The target is an Hpt domain-containing protein from Paraburkholderia: MADGWTRVLAEGPGDLQTMLLQSVQADLRAALDAVDLDDASRVAYLAHRLKGSARLAGDEPALALCASLEKVAQASDIGHVRLLLMQAERAFGIALRARGDPTS

The starting design is an 88-residue minibinder: SEEEENEFAYRYLKSVLERGVGGDDEVLREVIRVAARSRDRRIRAFLLDVAHVLLYIREHGAEVFFETVRDQVPERLRRVIEEARREA

Co-folded model of the target and the binder:
Amino acid sequence: MADGWTRVLAEGPGDLQTMLLQSVQADLRAALDAVDLDDASRVAYLAHRLKGSARLAGDEPALALCASLEKVAQASDIGHVRLLLMQAERAFGIALRARGDPTS
Amino acid sequence: SEEEENEFAYRYLKSVLERGVGGDDEVLREVIRVAARSRDRRIRAFLLDVAHVLLYIREHGAEVFFETVRDQVPERLRRVIEEARREA
């Protein structure tokens, strides 16, 4: 196979946990914004992405929660979606808004 | 050369998307493995987006993806997906 492609992709170590955490953080923020806009189809898509990230992380409690979130979003129950998104934030251990503490 | 490396990366990505549309579950693990090894943060994010698209297609089918959520993905990924579909 082409050594150039392999070389480009293998130049440094990746951290799957870091990559997944960044993606979850962004997706949760975008989903809350979509709830504020009443965009049920975007919420459903982002809920699917969150479910996928939980699956990749092997986080079973988060996976079950995101599966419920996806179903509720598909039913366009936006109020219930907001509650589940807050629970998802806690399940993933992510603070959607840092208080500016990471000064280092 | 750099141009040859870019062409190979594009062809690999297109092959990955075609395999995913065809239902090949192993391709997802390959994409995640490549993303985790990438040093470039933008490439890792892009490949993770590819992984999420593959998961969507596996669960809902390619037609549903192109009918409903194609516009939800980043523009760069959308271009690659559309080119891969056109050539499938």

The site is a helical surface of the target, with a hydrophobic patch (L16, M19 and L56) and a more polar stretch (R42, Y45, H48, R49, K51, G52, S53 and E70). The binder meets it with its second, third and fourth helices. All structures and outcomes here are computed from a structural model, so they are plausible predictions that no experiment has checked. Each variant carries substitutions in the binder and is compared with its parent, the best design up to that point.

## Positions 5 and 49

What happens with E to N at position 5, together with D to W at position 49?

Result: The pair is predicted to be very harmful. In the parent, binder D49 on helix 3 forms a salt bridge with target R49, while binder E5 on helix 1 has no lasting contact. The variant cannot be placed reliably on the target. Trading the salt bridge for a bulky ring is the likelier cause, but neither substitution is tested alone.

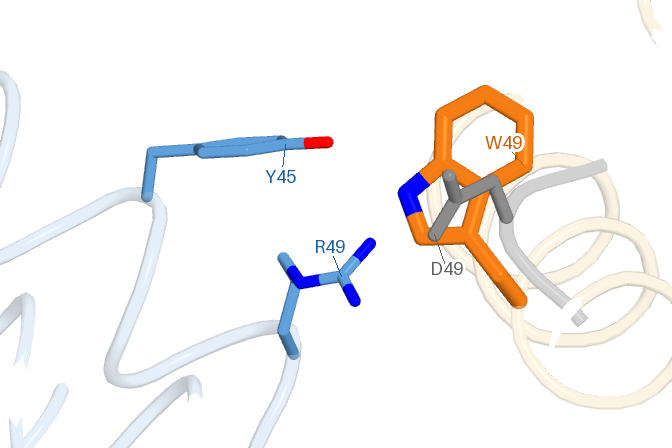
D to W at position 49, overlaid on the parent's pose near target Y45 and R49, with the old side chain gray, the new one orange and target residues blue. These views use one predicted model apiece and draw its polar contacts as dashes; a bond that most other predictions lack is treated as absent in the text.

## Position 32

What does I to M at position 32 do?

Result: It is predicted to be harmless, with no clear gain, so the parent stays. On helix 2, isoleucine touches target L16 and L56. Methionine keeps only L56, while binder R29 picks up target W5. Either hydrophobic side chain seems to serve.

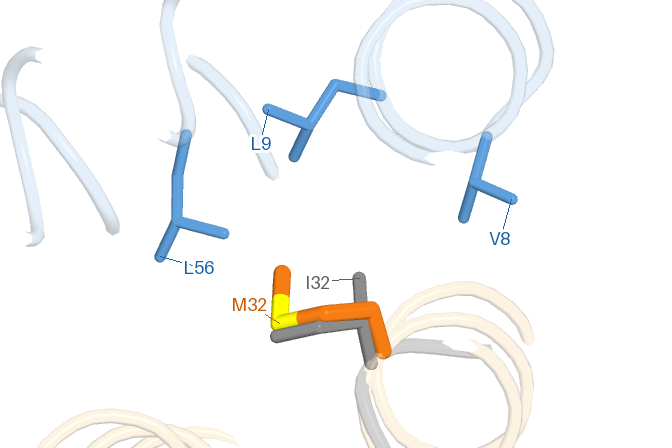
I to M at position 32 near target V8, L9 and L56, with the parent overlaid on the new pose.

## Position 48

How does L to Y at position 48 fare?

Result: This substitution is predicted to be harmful. The leucine, on helix 3, rests against target M19, and with tyrosine the binding arrangement becomes uncertain. A larger ring with a polar tip may fit this hydrophobic patch poorly.

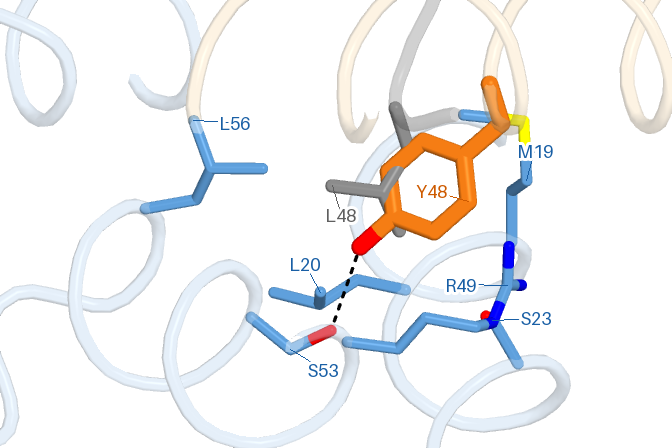
L to Y at position 48, with target M19, L20, S23, R49, S53 and L56.

## Position 59

What follows from E to N at position 59?

Result: The predicted effect is harmful. The glutamate, on helix 3, forms a salt bridge with target K51, although it also lies near the negative charge of target E70. The asparagine variant has no dependable placement. Losing the attraction probably costs more than removing the repulsion saves.

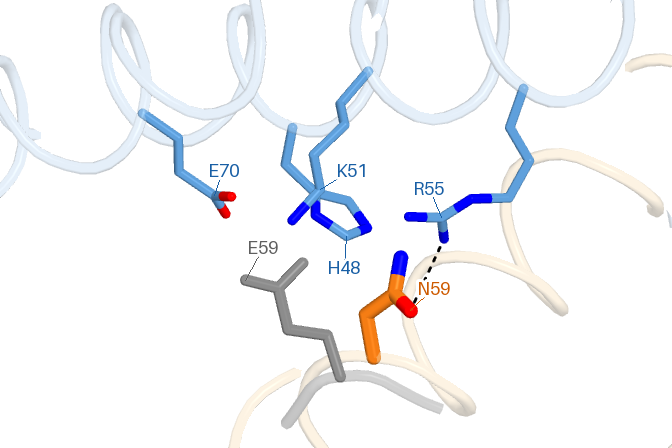
E to N at position 59, with target H48, K51, R55 and E70.

## Position 56

What is the effect of Y to Q at position 56?

Result: Glutamine is predicted to be harmful. The parent's tyrosine, on helix 3, lies against target H48, whereas the model is unsure where the variant sits. A flexible amide presumably cannot replace the ring's broad surface.

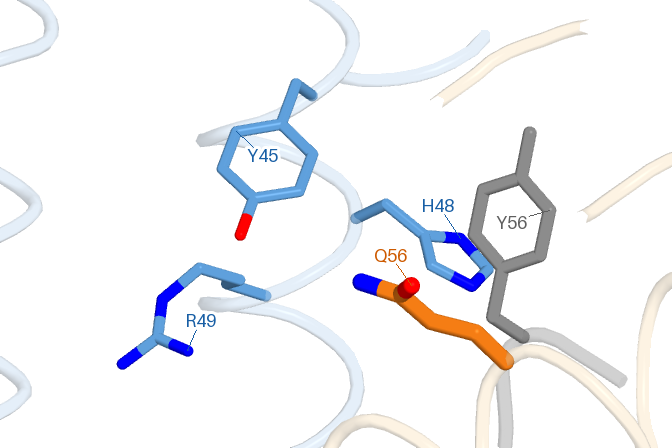
Y to Q at position 56, with target Y45, H48 and R49.

## Position 52

How does the design respond to H to E at position 52?

Result: The change is predicted to be strongly harmful. From the middle of helix 3, histidine leans on target R49 and hydrogen bonds to its backbone and to target S53. No convincing complex emerges with glutamate, which lacks the ring and may be costly to bury.

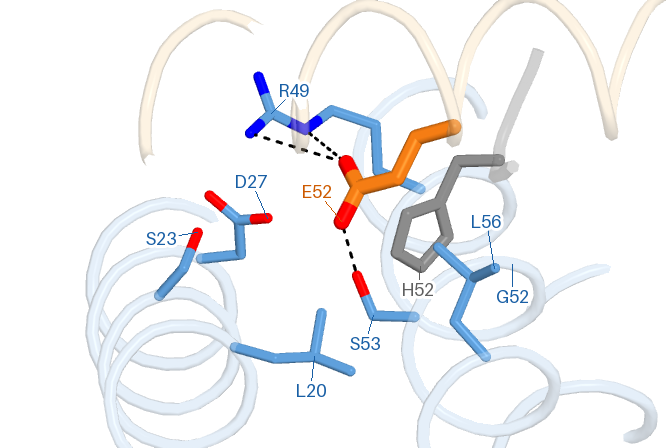
H to E at position 52, with target L20, S23, D27, R49, G52, S53 and L56.

## Position 52, threonine

And what about H to T at position 52?

Result: This too is predicted to be very harmful. The histidine's contacts with target R49 and S53 again give way to an uncertain placement. Since threonine is uncharged, the shared problem may be the loss of histidine's shape and reach.

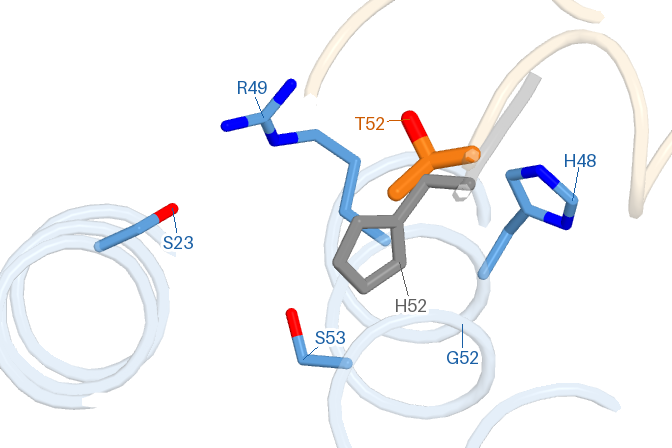
H to T at position 52, with target S23, H48, R49, G52 and S53.

## Position 55

What comes of L to K at position 55?

Result: Lysine is predicted to be harmful. The leucine, on helix 3, covers target G52, and the variant cannot be positioned with confidence. Glycine leaves the target's helix open to close approach, which probably suits a nonpolar side chain better than a charged one.

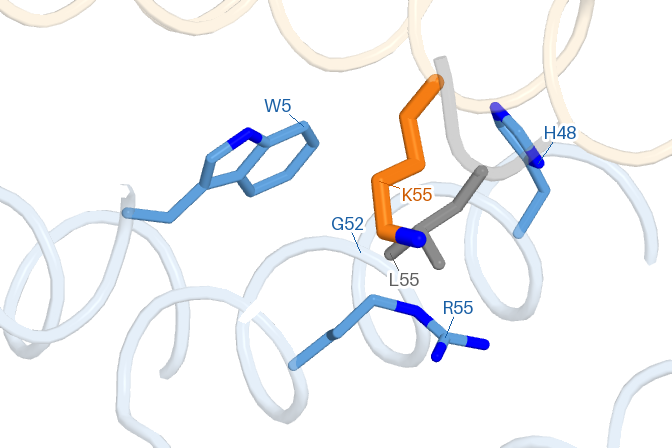
L to K at position 55, with target W5, H48, G52 and R55.

## Position 59, aspartate

How does E to D at position 59 fare?

Result: It is predicted to be very helpful, and this variant becomes the parent. Aspartate keeps the salt bridge with target K51, adds a hydrogen bond to target H48, and no longer sits close to target E70. The shorter acid appears to retain the attraction with less repulsion.

Elsewhere, binder R41 meets target M19 and binder H60 hydrogen bonds to target E70. Binder H52 loses its hydrogen bonds to target R49 and S53, suggesting that they are not its main contribution.

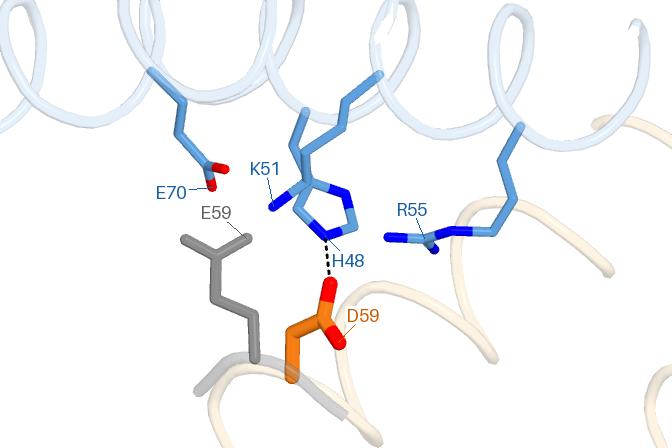
E to D at position 59, with target H48, K51, R55 and E70.

## Position 56, alanine

What does Y to A at position 56 do?

Result: The substitution is predicted to be severely harmful. In this parent the tyrosine touches both target Y45 and H48, and with alanine the model finds no trustworthy arrangement. Like the glutamine variant, this points to a need for a large ring.

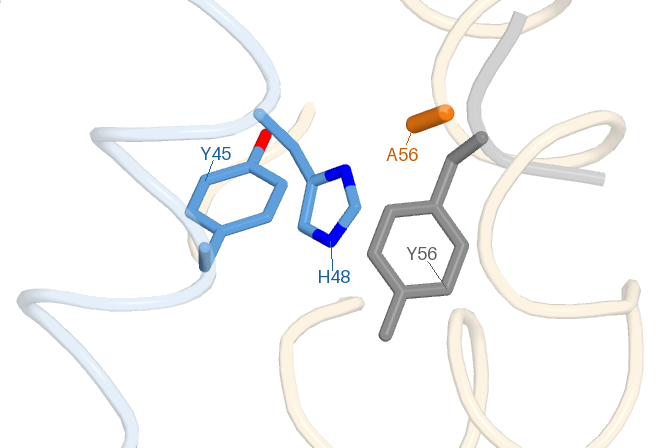
Y to A at position 56, with target Y45 and H48.

## Position 44

What happens with R to I at position 44?

Result: Isoleucine is predicted to be helpful and is carried forward. In the parent, this helix 3 arginine forms a salt bridge with target D15 and touches target L16 and M19. Isoleucine gives up the bridge but nestles against all three, so a compact hydrophobic group seems the better match for this patch. Binder A35, R39 and L48 gain contacts with target L16, P13 and L20 respectively, while binder H52 loses touch with target G52 and S53.

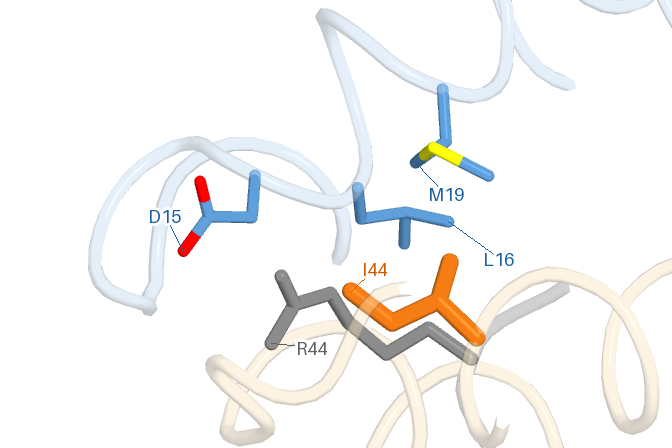
R to I at position 44, with target D15, L16 and M19.

## Position 59, histidine

What follows from D to H at position 59?

Result: A harmful effect is predicted. Aspartate hydrogen bonds to target H48 and pairs with target K51, whereas histidine only grazes K51. Binder H52 gains a backbone hydrogen bond to target H48, apparently too little to offset the missing negative charge.

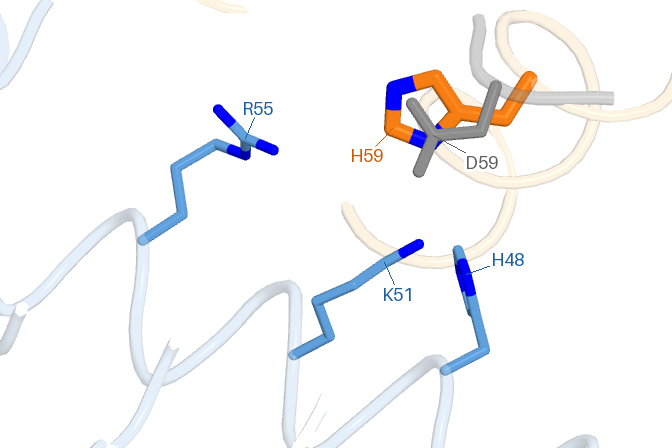
D to H at position 59, with target H48, K51 and R55.

## Position 69

What is the effect of V to L at position 69?

Result: It is predicted to be very harmful. Both side chains reach target Y45 from helix 4. With leucine, however, binder Y56 loses target Y45, and binder Q72 loses its hydrogen bond to the backbone of target S41. Binder R33 and A36 gain target V8, and binder H52 regains target G52. The longer side chain may displace its neighbours, though the contacts do not fully explain so large a penalty.

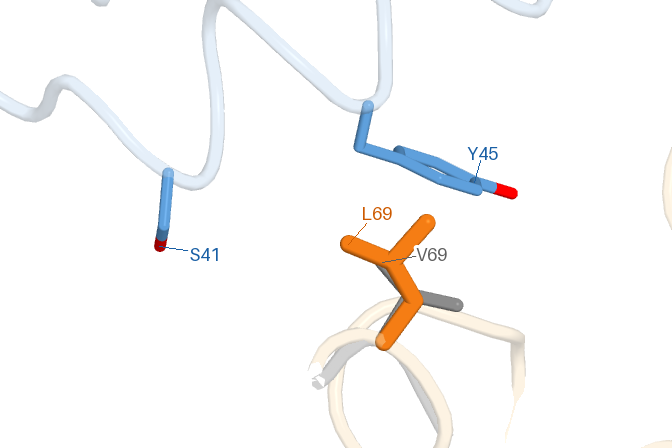
V to L at position 69, with target S41 and Y45.

## Position 29

How does the design respond to R to E at position 29?

Result: The charge reversal is predicted to be harmless, but it brings no real advantage and is not kept. Either side chain lies against target W5 from helix 2, suggesting that charge matters little here. Binder D59 also gains a salt bridge with target R55, without evident benefit.

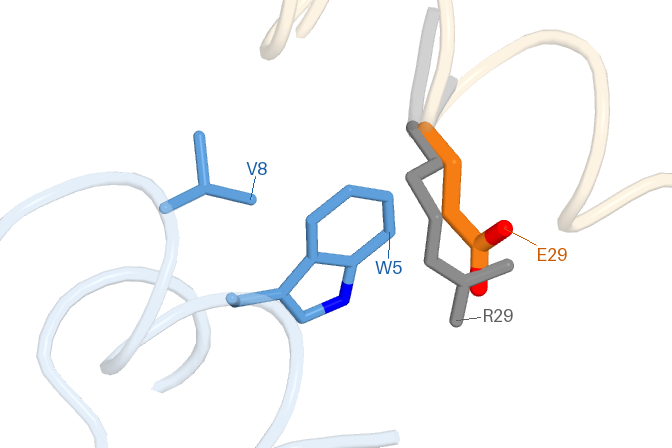
R to E at position 29, with target W5 and V8.

## Positions 43 and 60

What comes of I to K at position 43, together with H to Y at position 60?

Result: Together they are predicted to be helpful, and both enter the parent. Both lie on helix 3, where neither residue at position 43 holds a contact with the target. At position 60, histidine hydrogen bonds to target E70. Tyrosine keeps that bond, adds one to target Q74, and rests against target H48 and E70.

Binder A36 also reaches target V8, and binder R41 gains a salt bridge with target D15 and a contact with target T18. Tyrosine's longer reach is a plausible explanation, but the two substitutions cannot be credited separately.

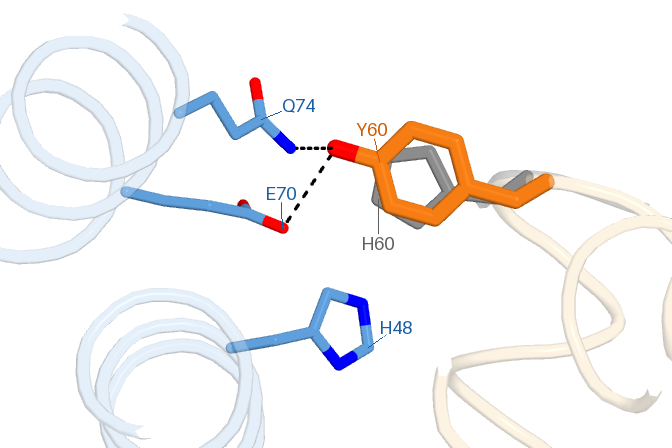
H to Y at position 60, with target H48, E70 and Q74.

## Position 72

What does Q to F at position 72 do?

Result: Phenylalanine is predicted to be harmless but no better, so the parent is unchanged. The glutamine, on helix 4, touches target R42 and Y45 and hydrogen bonds to R42 and the backbone of target S41. Phenylalanine lies against all three without hydrogen bonds, and binder Y56 loses target Y45. Added nonpolar contact may roughly balance these losses.

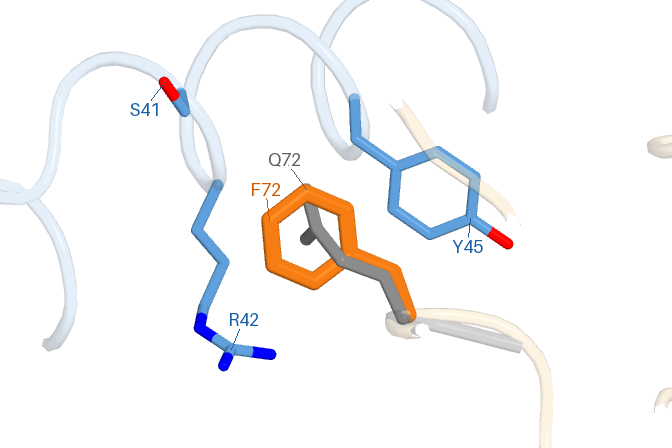
Q to F at position 72, with target S41, R42 and Y45.

## Positions 55 and 59

What happens with L to A at position 55, together with D to V at position 59?

Result: The combination is predicted to be harmful. Leucine covers target G52, while alanine only brushes target H48. Valine makes no lasting contact, forfeiting aspartate's bonds to target H48 and K51. Binder R41 loses target D15 and T18, binder H52 trades its contact with target S53 for a backbone hydrogen bond to target H48, and binder R37 gains a salt bridge with target E11. Either substitution, or both, could be responsible.

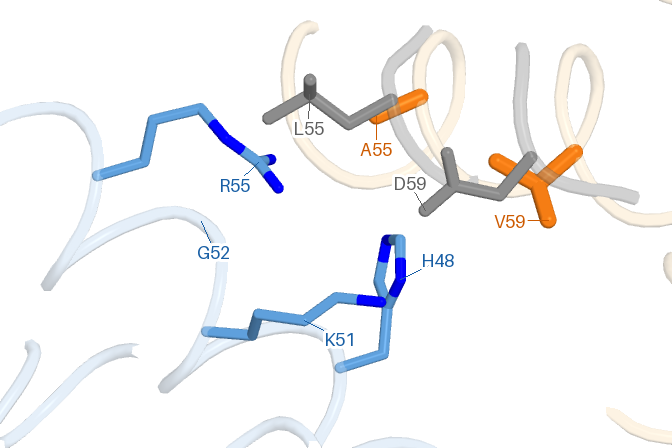
L to A at position 55 and D to V at position 59, with target H48, K51, G52 and R55.

## The best design

The best design carries K43, I44, D59 and Y60: SEEEENEFAYRYLKSVLERGVGGDDEVLREVIRVAARSRDRRKIAFLLDVAHVLLYIRDYGAEVFFETVRDQVPERLRRVIEEARREA

It is predicted to be far better than the start, and its interface is modelled with confidence.

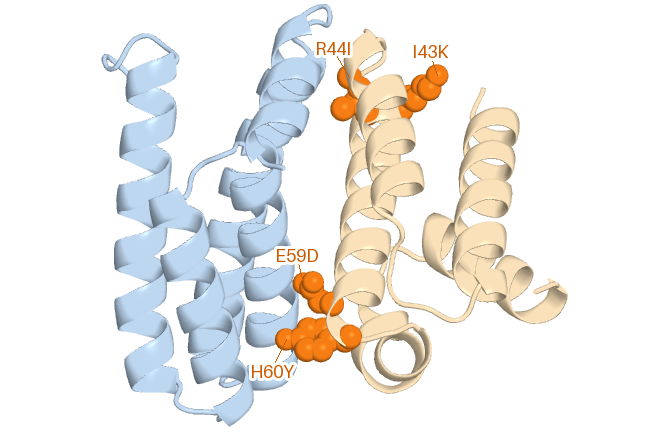
The whole final complex, with the target pale blue, the binder pale orange and side chains that differ from the start as orange spheres.

## What does this target want from a binder?

The predictions favor an interface built around binder helix 3. At one end, aliphatic I44 and L48 cover target L16 and M19. In the middle, binder D49 pairs with target R49, binder H52 lies against target R49 and S53, binder L55 covers target G52, and the ring of binder Y56 spans target Y45 and H48. At the other end, they favor a short acid at position 59, facing target H48 and K51. Binder Y60, tested only alongside K43, extends to target E70 and Q74. On helix 4, valine at position 69 suits target Y45.

Binder positions 29, 32 and 72 tolerate the alternatives tried. The predictions argue against removing the rings at 52 and 56, dropping the negative charge at 59, or placing tyrosine at 48, lysine at 55, leucine at 69 and, probably, tryptophan at 49.